How does a binder grip a surface where greasy side chains lie among charges of both signs? That is the problem posed by this site on a MORN repeat variant from Pseudomonas. Its strands display isoleucine, methionine and leucine alongside arginine, lysine and glutamates, and its loops add glycines and further charges. Covering nonpolar groups is generally favorable, while taking water away from a charge has a cost.

The target sequence, possibly one domain of the protein, is: MSTQRFAKSQMDTFYPQAPAELQTECIVEMSPQQLIVKYMNDGELVEYIGEMEGEGHYLIRGKGFEASGTLHLADGRRLEGSWKEGQQYGMWRIFLETED

The starting binder is a nanobody of 125 residues: QVQLVESGGGLVQTGGSLRLSCAASGRVEDILLIGWFRQAPGKEREFVSSILFDDGDTFYANSVKGRFTISRDNAKNTVYLQMNSLKAEDTAVYYCAALDKELYGYSRSRGYLYWGQGTQVTVSS

Folding the sequences together gives this model.
């Protein structure tokens, strides 16, 4: 099927020893085979790309940097999972929203 | 190989509006995105907004979300920053910068190779 775009999605990032970072605007492109997440971090474009490993479960990797994560599609409108970059790790969730 | 020229800065009262332009020339096919940054006296340069050249995706810093709009003219290699509801804290020199397609995918380098000269925006009460 075609790639669906959720250009107004909101990402929450959770850290083990720091306050959560809530409502980071991100763009999600999702198909049965691929998941792409894009957002800006302090002026830097961050992109994760990954593939489906099971029904609704994606393994993703940072484009151009050493990072990995998981995202599982819950209830059709929410992705939830974990991330790891070097010694840093945490959880994230993304509420999928299309542009109006 | 890419030149960027900003224009549209000036003096405006609080609550007013201003539109900045960033005209790109040269090898514009090498541009992945154009971003706007600003720097106020005594502060570090901060990200304001960006737009991807291939699909038009836009991003905003939280401090300007809902007040600023970035756009691109499809027929021109010009990016606009519409600034509404201006506040004194928006006073800064605004720069546009271009992120190069080839540099982006190889590291966590920021990769902004091309910068404009800057345009002053001053918001007075």
């Amino acid at each position: 099927m075609s790639t669906q775009r959720f250009a107004k999605s909101q990402m929450d990032t959770f850290y083990p020893q720091a306050p959560a970072e809530l409502q980071t605007e991100c763009i999600v492109e999702m198909s049965p085979q691929q998941l792409i997440v894009k957002y800006m971090n302090d002026g830097e474009l961050v992109e994760y790309i990954g593939e489906m490993e099971g029904e609704g479960h994606y393994l993703i990797r940072g484009k151009g940097f050493e990072a990995s994560g998981t995202l599982h599609l819950a209830d059709g409108r929410r992705l939830e999972g974990s991330w790891k970059e070097g010694q840093q790790y945490g959880m994230w969730r993304i509420f999928l929203e299309t542009e109006d | 190989q890419v030149q960027l020229v900003e224009s549209g800065g000036g003096l405006v009262q609080t609550g007013g509006s201003l539109r900045l332009s960033c005209a790109a020339s040269g090898r514009v096919e090498d541009i992945l995105l154009i971003g706007w940054f600003r720097q106020a006296p005594g502060k570090e340069r901060e990200f304001v907004s960006s737009i991807l050249f291939d699909d038009g995706d836009t991003f905003y810093a939280n401090s300007v979300k809902g007040r600023f709009t970035i756009s691109r003219d499809n027929a021109k290699n010009t990016v606009y920053l519409q600034m509404n509801s201006l506040k004194a804290e928006d006073t800064a020199v605004y720069y546009c910068a271009a992120l190069d397609k080839e540099l982006y995918g190889y590291s966590r380098s920021r990769g902004y190779l091309y910068w404009g000269q800057g345009t002053q925006v001053t918001v007075s009460s």

All structures and outcomes here come from a structure prediction model, and none has been tested in the laboratory. Residues are numbered sequentially along each chain, without an antibody numbering scheme, and CDR1, CDR2 and CDR3 are the nanobody's variable loops. Every mutation is in the binder, and each variant is compared with the template, meaning the best design so far.

What does D57→Y + F59→T do in CDR2? Predicted affinity falls sharply. In the template, binder D57 forms salt bridges with target R5 and K38, while binder F59 lies against target I27, K38, Y39, M40 and L45. The variant cannot be placed reliably, so its contacts are unknown. Losing either the charge or the broad ring could explain the result.

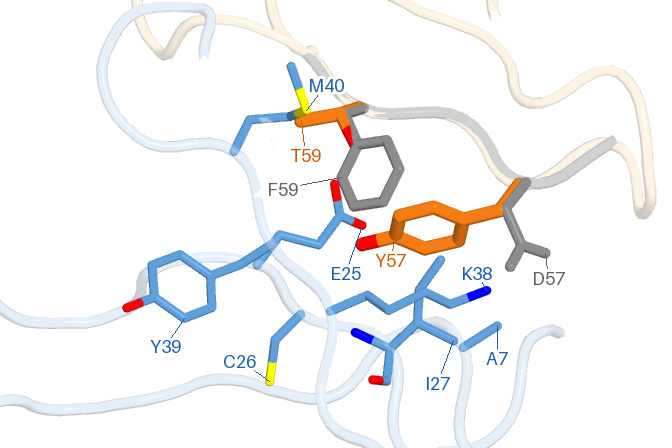
F59→T + D57→Y near target I27, K38 and M40, with old side chains in gray, new ones in orange and target residues in blue. Here and below, any dashes link polar atoms that lie close in one sampled model; the text goes by what most predictions agree on, which may be fewer bonds.

How does R108→N + R110→M fare in CDR3? Predicted affinity is essentially unchanged, and the template stays. Binder R108 rests on target F65 and binder R110 grazes target E44, whereas neither replacement keeps a steady contact. These arginines appear to contribute little in the starting design.

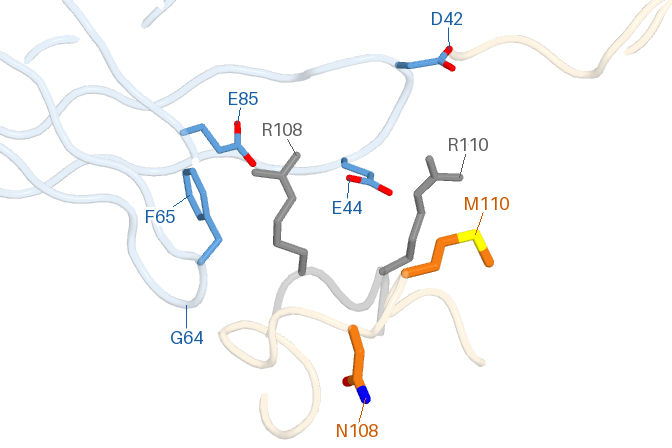
R110→M + R108→N beside target D42, E44, F65 and E85.

What follows from Y104→W + R110→L? The variant is expected to be a stronger binder and becomes the template. In CDR3, Y104 touches target L45 and K63 and hydrogen-bonds to target E47. Tryptophan lies against all of these and hydrogen-bonds to the L45 backbone instead. Elsewhere, binder K65 gains a salt bridge with target E25. Since binder L110 makes no lasting contact, the larger ring is the likelier cause, although it is not tested alone.

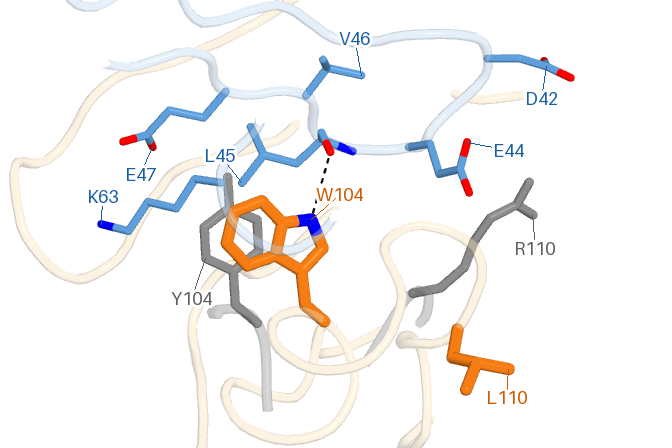
Y104→W + R110→L with target E44, L45, E47 and K63.

What happens with W104→T + S109→N? Predicted affinity falls. Threonine only brushes target K63, giving up tryptophan's contacts with target L45 and E47. The backbone hydrogen bond from binder S109 to target E44 also goes, as does the salt bridge between binder R108 and that glutamate. Threonine is probably too short to cover the surface beneath the ring.

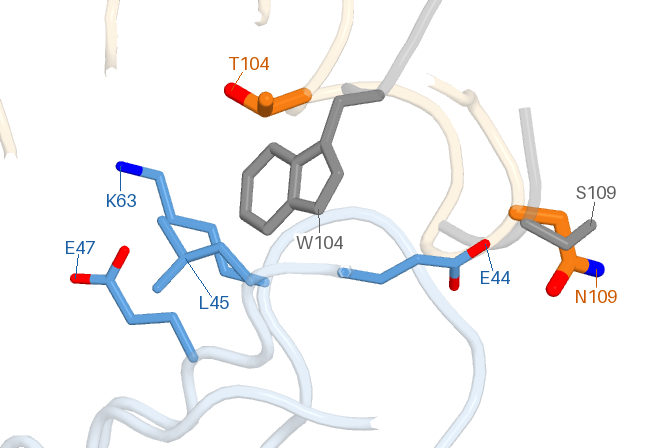
W104→T + S109→N beside target E44, L45, E47 and K63.

How do the leucines of D57→L + R108→L affect the design? They are expected to reduce affinity greatly, and no dependable binding geometry emerges. The template pairs binder D57 with target R5 and K38, and binder R108 with target E44 and E85. Leucine cannot form such salt bridges. Because R108 has already been replaced without evident cost, suspicion falls more on D57, though the arginine has gained contacts since then.

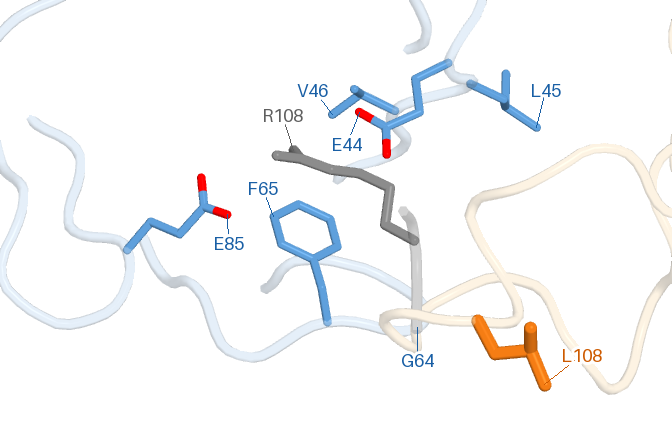
R108→L among target E44, V46, F65 and E85.

What is the effect of L52→P + W104→N + Y112→A? This is expected to be a much weaker binder, with no well-defined placement. The mutations remove the leucine that meets target K38, the ring over target L45, E47 and K63, and the tyrosine that hydrogen-bonds to the backbone of target G43. Proline may also distort CDR2, but the individual costs cannot be separated.

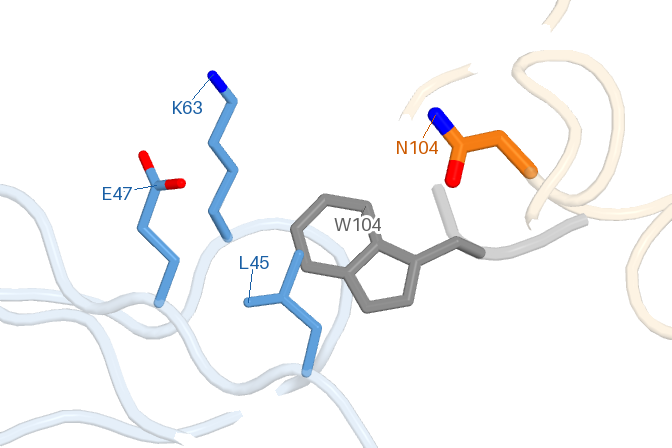
W104→N next to target L45, E47 and K63.

Where does W104→Y + R108→G + Y112→N lead? Predicted affinity falls. Binder Y104 recovers its hydrogen bond to target E47 but lacks tryptophan's bond to the target L45 backbone. Binder G108 trades arginine's salt bridges for a backbone hydrogen bond to target E44, and binder N112 loses hold of target G43. New hydrogen bonds elsewhere, to target E25 and Q23, apparently do not compensate.

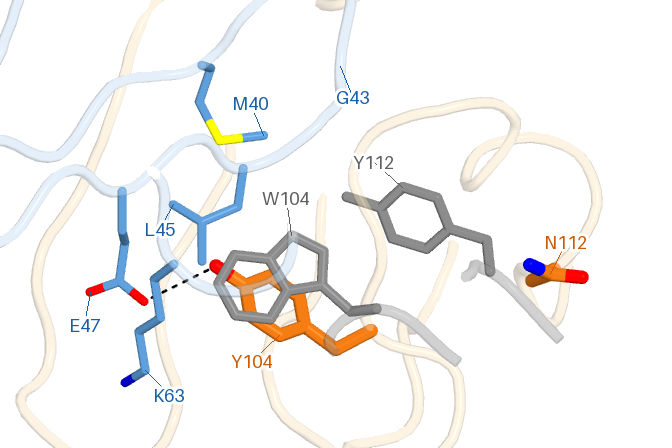
W104→Y + Y112→N with target G43, L45, E47 and K63.

What comes of L52→F + S107→D? Predicted affinity rises, and both mutations enter the template. In CDR2, phenylalanine keeps leucine's contact with target K38 and also reaches target L45. Binder position 107 only skims target G64, before and after. Binder G105 gains a backbone hydrogen bond with that glycine, while binder W104 loses its bond to target L45. Wider nonpolar coverage by the new ring is a plausible explanation, though the aspartate may help by reshaping CDR3.

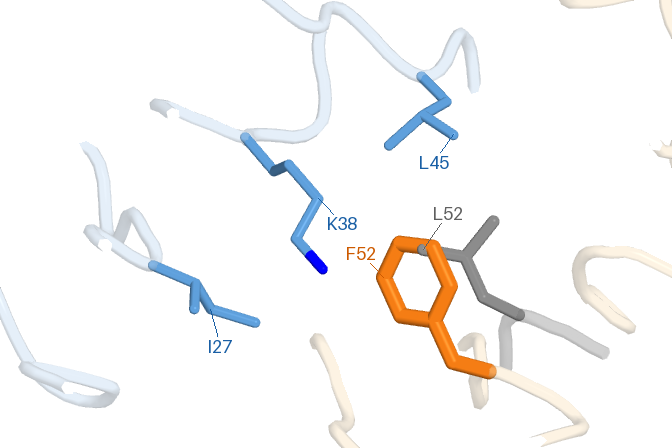
L52→F beside target I27, K38 and L45.

How does the design respond to D57→W + R108→W? Predicted affinity falls steeply, and the binder's position becomes uncertain. In this template, binder D57 pairs with target R5, and binder R108 pairs with target E85 while lying along target G64 and F65. Tryptophan brings bulk without charge. The aspartate seems useful despite the nearby target acids E29 and E99, although it has never been changed alone.

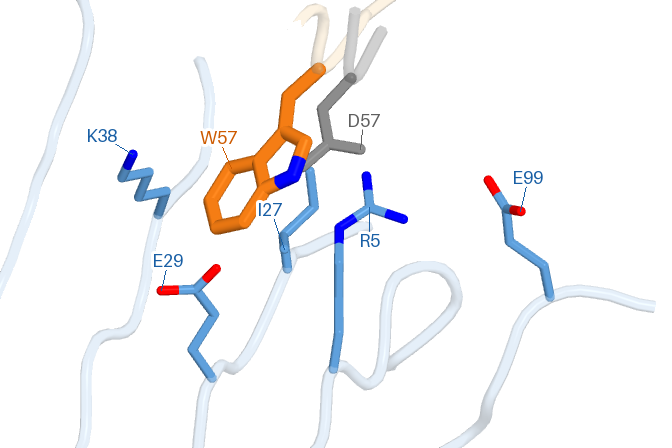
D57→W among target R5, I27, E29, K38 and E99.

What does L33→I + L99→D bring? It is expected to reduce affinity substantially. Both leucines, in CDR1 and CDR3 respectively, touch target L45. Binder I33 meets target M40 instead, binder D99 finds no steady partner, and CDR3 loses its backbone hydrogen bonds to target G64. Putting a charge beside a nonpolar patch is probably costly, though the branched isoleucine may share the blame.

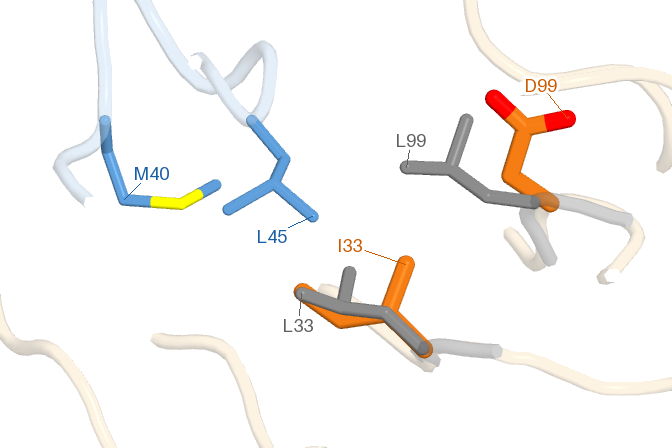
L33→I + L99→D near target M40 and L45.

How does S50→T + D55→Y + R108→G compare? It is expected to enhance affinity and becomes the template. In CDR2, threonine settles against target M40, which serine hardly reaches. Tyrosine lies against target R5, replacing a salt bridge but also removing a negative charge close to target E29. Glycine gives up arginine's contacts and merely grazes target G64. Better packing and less repulsion may outweigh the lost salt bridges, but no single mutation can take the credit.

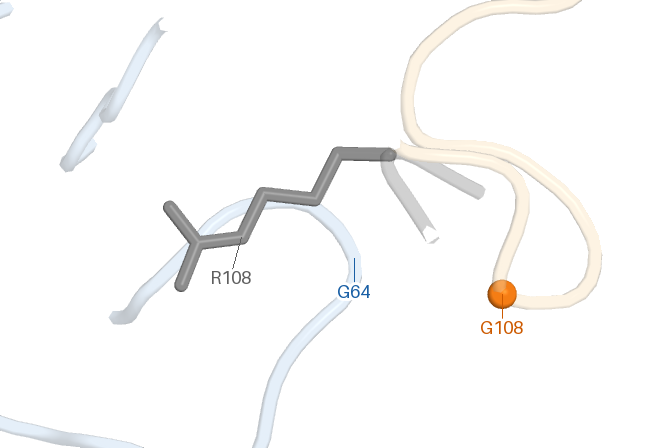
R108→G beside target G64.

What about L33→I + F52→W? Predicted affinity falls a long way. Binder I33 keeps target L45 and adds M40, while binder W52 keeps target I27, M40 and L45 and adds K38. Meanwhile binder T50 comes off target M40, and binder L110 off target G64. The contacts do not readily explain so large a loss, although the bigger ring may crowd its neighbors.

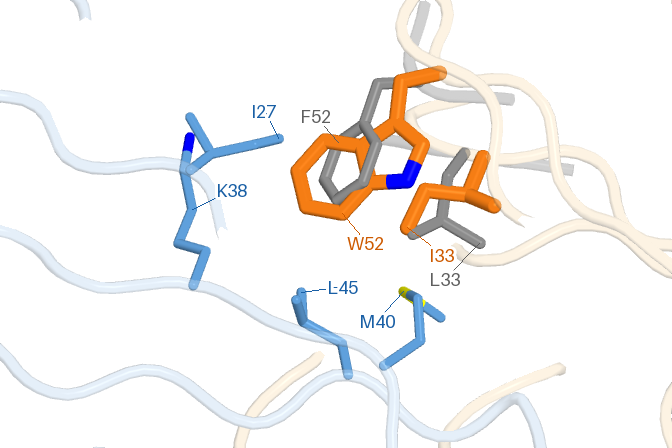
F52→W + L33→I with target I27, K38, M40 and L45.

What results from F59→I + Y112→W? The variant is expected to be a far weaker binder. Isoleucine retains target I27 and M40 but exchanges E25 for Y39. Tryptophan keeps the hydrogen bond to the target G43 backbone but no longer nestles against that residue. Binder L99 also leaves target L45, and binder L110 leaves target G64. Both mutations preserve broad chemical character, which suggests that shape matters here.

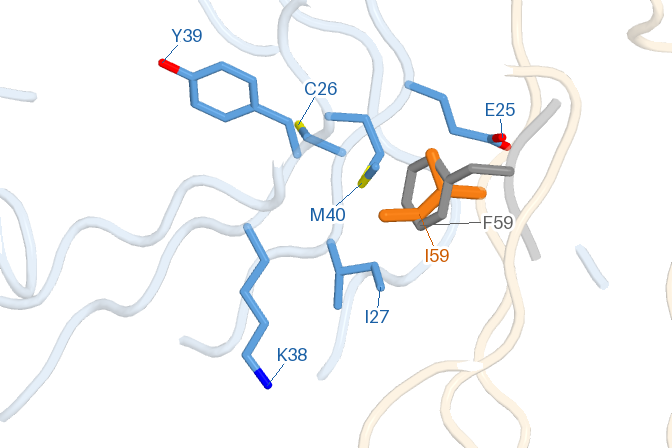
F59→I near target E25, I27, Y39 and M40.

How does F52→W + L99→W + L110→Q turn out? Predicted affinity falls heavily, and the model finds no convincing arrangement. In the template, binder F52 and L99 both touch target L45, and binder L110 rests on target G64. Enlarging both residues around the same target leucine may overfill the space, consistent with the earlier variant containing W52.

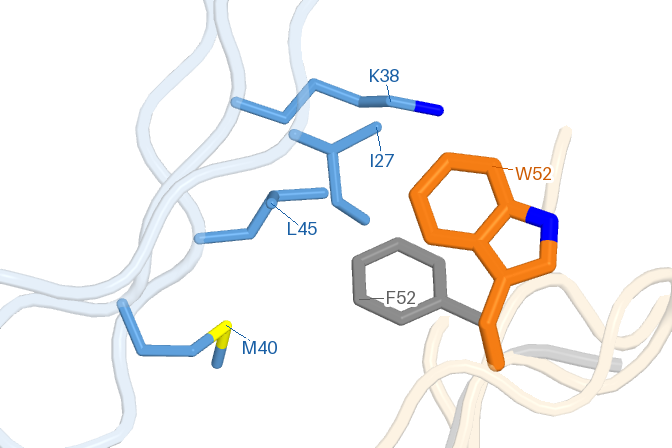
F52→W beside target I27, K38, M40 and L45.

What is the consequence of L33→Y + D54→G + Y106→F? It is expected to reduce affinity severely, leaving no trustworthy complex to inspect. Beforehand, binder L33 sits on target L45, binder D54 brushes target K38, and binder Y106 leans on target K63. Tyrosine may be too large at position 33, glycine may loosen CDR2, or the lost hydroxyl may matter.

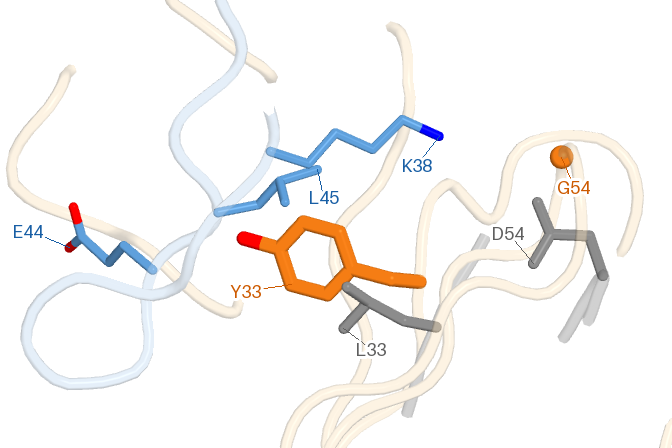
L33→Y + D54→G with target K38, E44 and L45.

What does T50→D + F59→M do? Predicted affinity falls sharply, and the new contacts cannot be established. Both original residues touch target M40, and binder F59 also covers target E25 and I27. A carboxylate beside methionine would probably lose water without gaining a partner, while a flexible chain may substitute poorly for a flat ring.

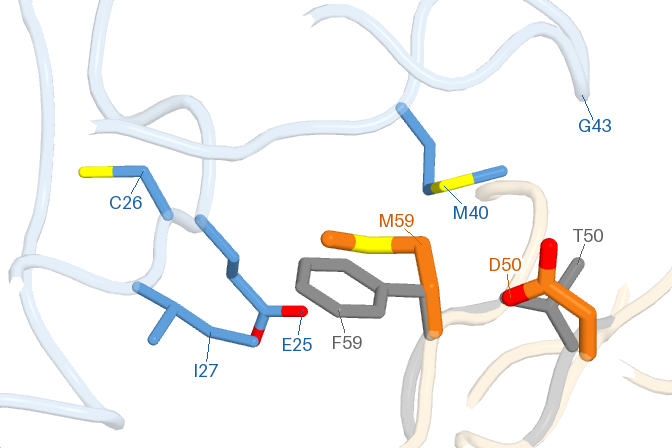
F59→M + T50→D near target E25, I27 and M40.

Suppose two CDR3 residues trade places, as in W104→L + L110→W: what then? This is expected to be a much weaker binder. Leucine holds none of the ring's contacts with target L45, E47 and K63, and the new tryptophan meets target D42 and G43 instead of G64. Binder L33 and L99 also lose target L45. A ring at position 110 apparently cannot stand in for one at 104.

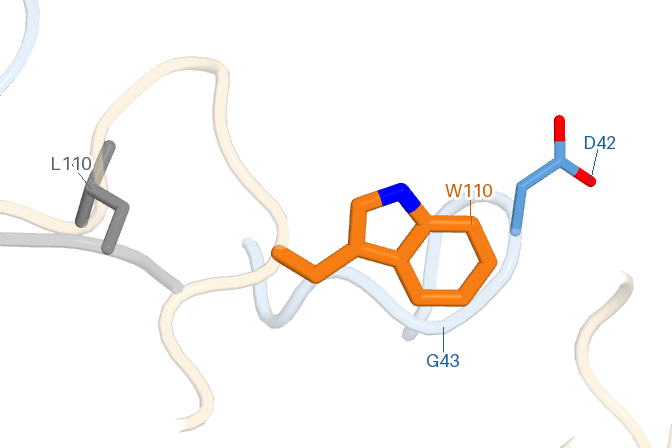
L110→W beside target D42 and G43.

How does L33→G + Y55→K fare? It is expected to reduce affinity greatly, and no reliable placement is found. Glycine removes the side chain that meets target L45, while lysine puts a positive charge where tyrosine lies against target R5. A cavity and charge repulsion are both plausible causes, even with target E29 nearby.

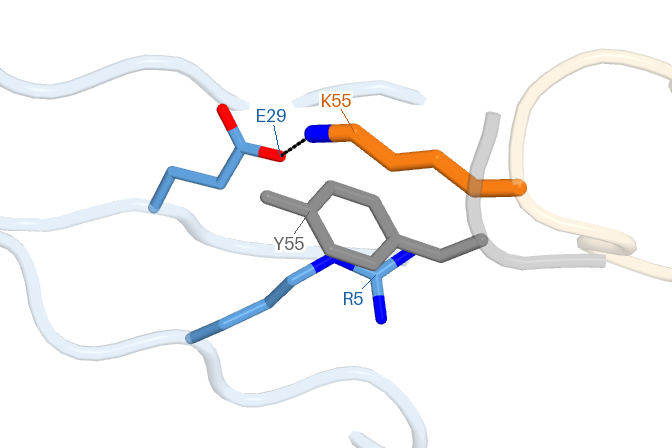
Y55→K with target R5 and E29.

What happens with F59→W + Y112→L? Predicted affinity falls steeply. Tryptophan keeps target E25, I27 and M40 and adds C26 and Y39. Leucine, however, loses both the hydrogen bond and the packing at target G43, and binder L110 slips off target G64. Losing the tyrosine is the more visible explanation, but the larger ring may also fit poorly despite touching more.

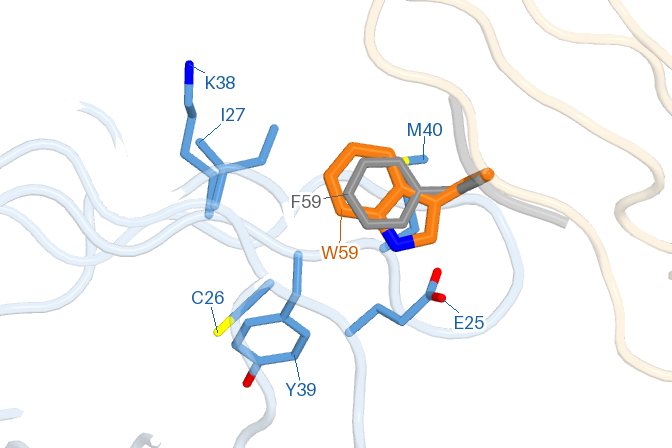
F59→W among target E25, C26, I27, Y39 and M40.

The best design overall carries S50→T + L52→F + D55→Y + Y104→W + S107→D + R108→G + R110→L. It is expected to be a much stronger binder than the starting nanobody, and its interface is predicted with confidence.

Its sequence is: QVQLVESGGGLVQTGGSLRLSCAASGRVEDILLIGWFRQAPGKEREFVSTIFFDYGDTFYANSVKGRFTISRDNAKNTVYLQMNSLKAEDTAVYYCAALDKELWGYDGSLGYLYWGQGTQVTVSS

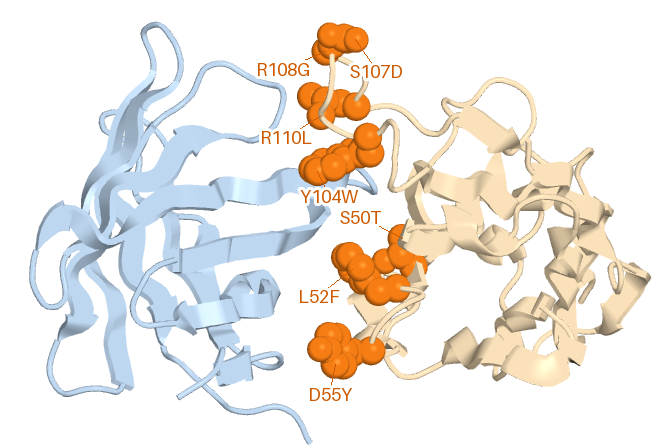
The whole final complex, with the target in pale blue, the binder in pale orange and side chains that differ from the start as orange spheres.

For this target, the predictions favor a closely fitted nonpolar cover over I27, M40 and L45. The binder supplies it with leucines at 33 and 99, threonine at 50 and phenylalanines at 52 and 59. They also favor a large aromatic at binder position 104, preferably tryptophan, spanning target L45, E47 and K63. Around this center, binder D57 and Y55 meet target R5, binder Y106 and L110 rest on target K63 and G64, and binder Y112 hydrogen-bonds to the backbone of target G43, which framework F37 and F47 also cover. The starting arginines at 108 and 110 appear dispensable.

Because the mutations come in groups, these preferences are inferences. The predictions argue against removing the binder's acid at 57, shrinking 104, replacing F59 or Y112, and enlarging 52 to tryptophan. They likewise disfavor changing the binder's leucines around target L45, placing an acid against the nonpolar patch, or setting a positive charge beside target R5.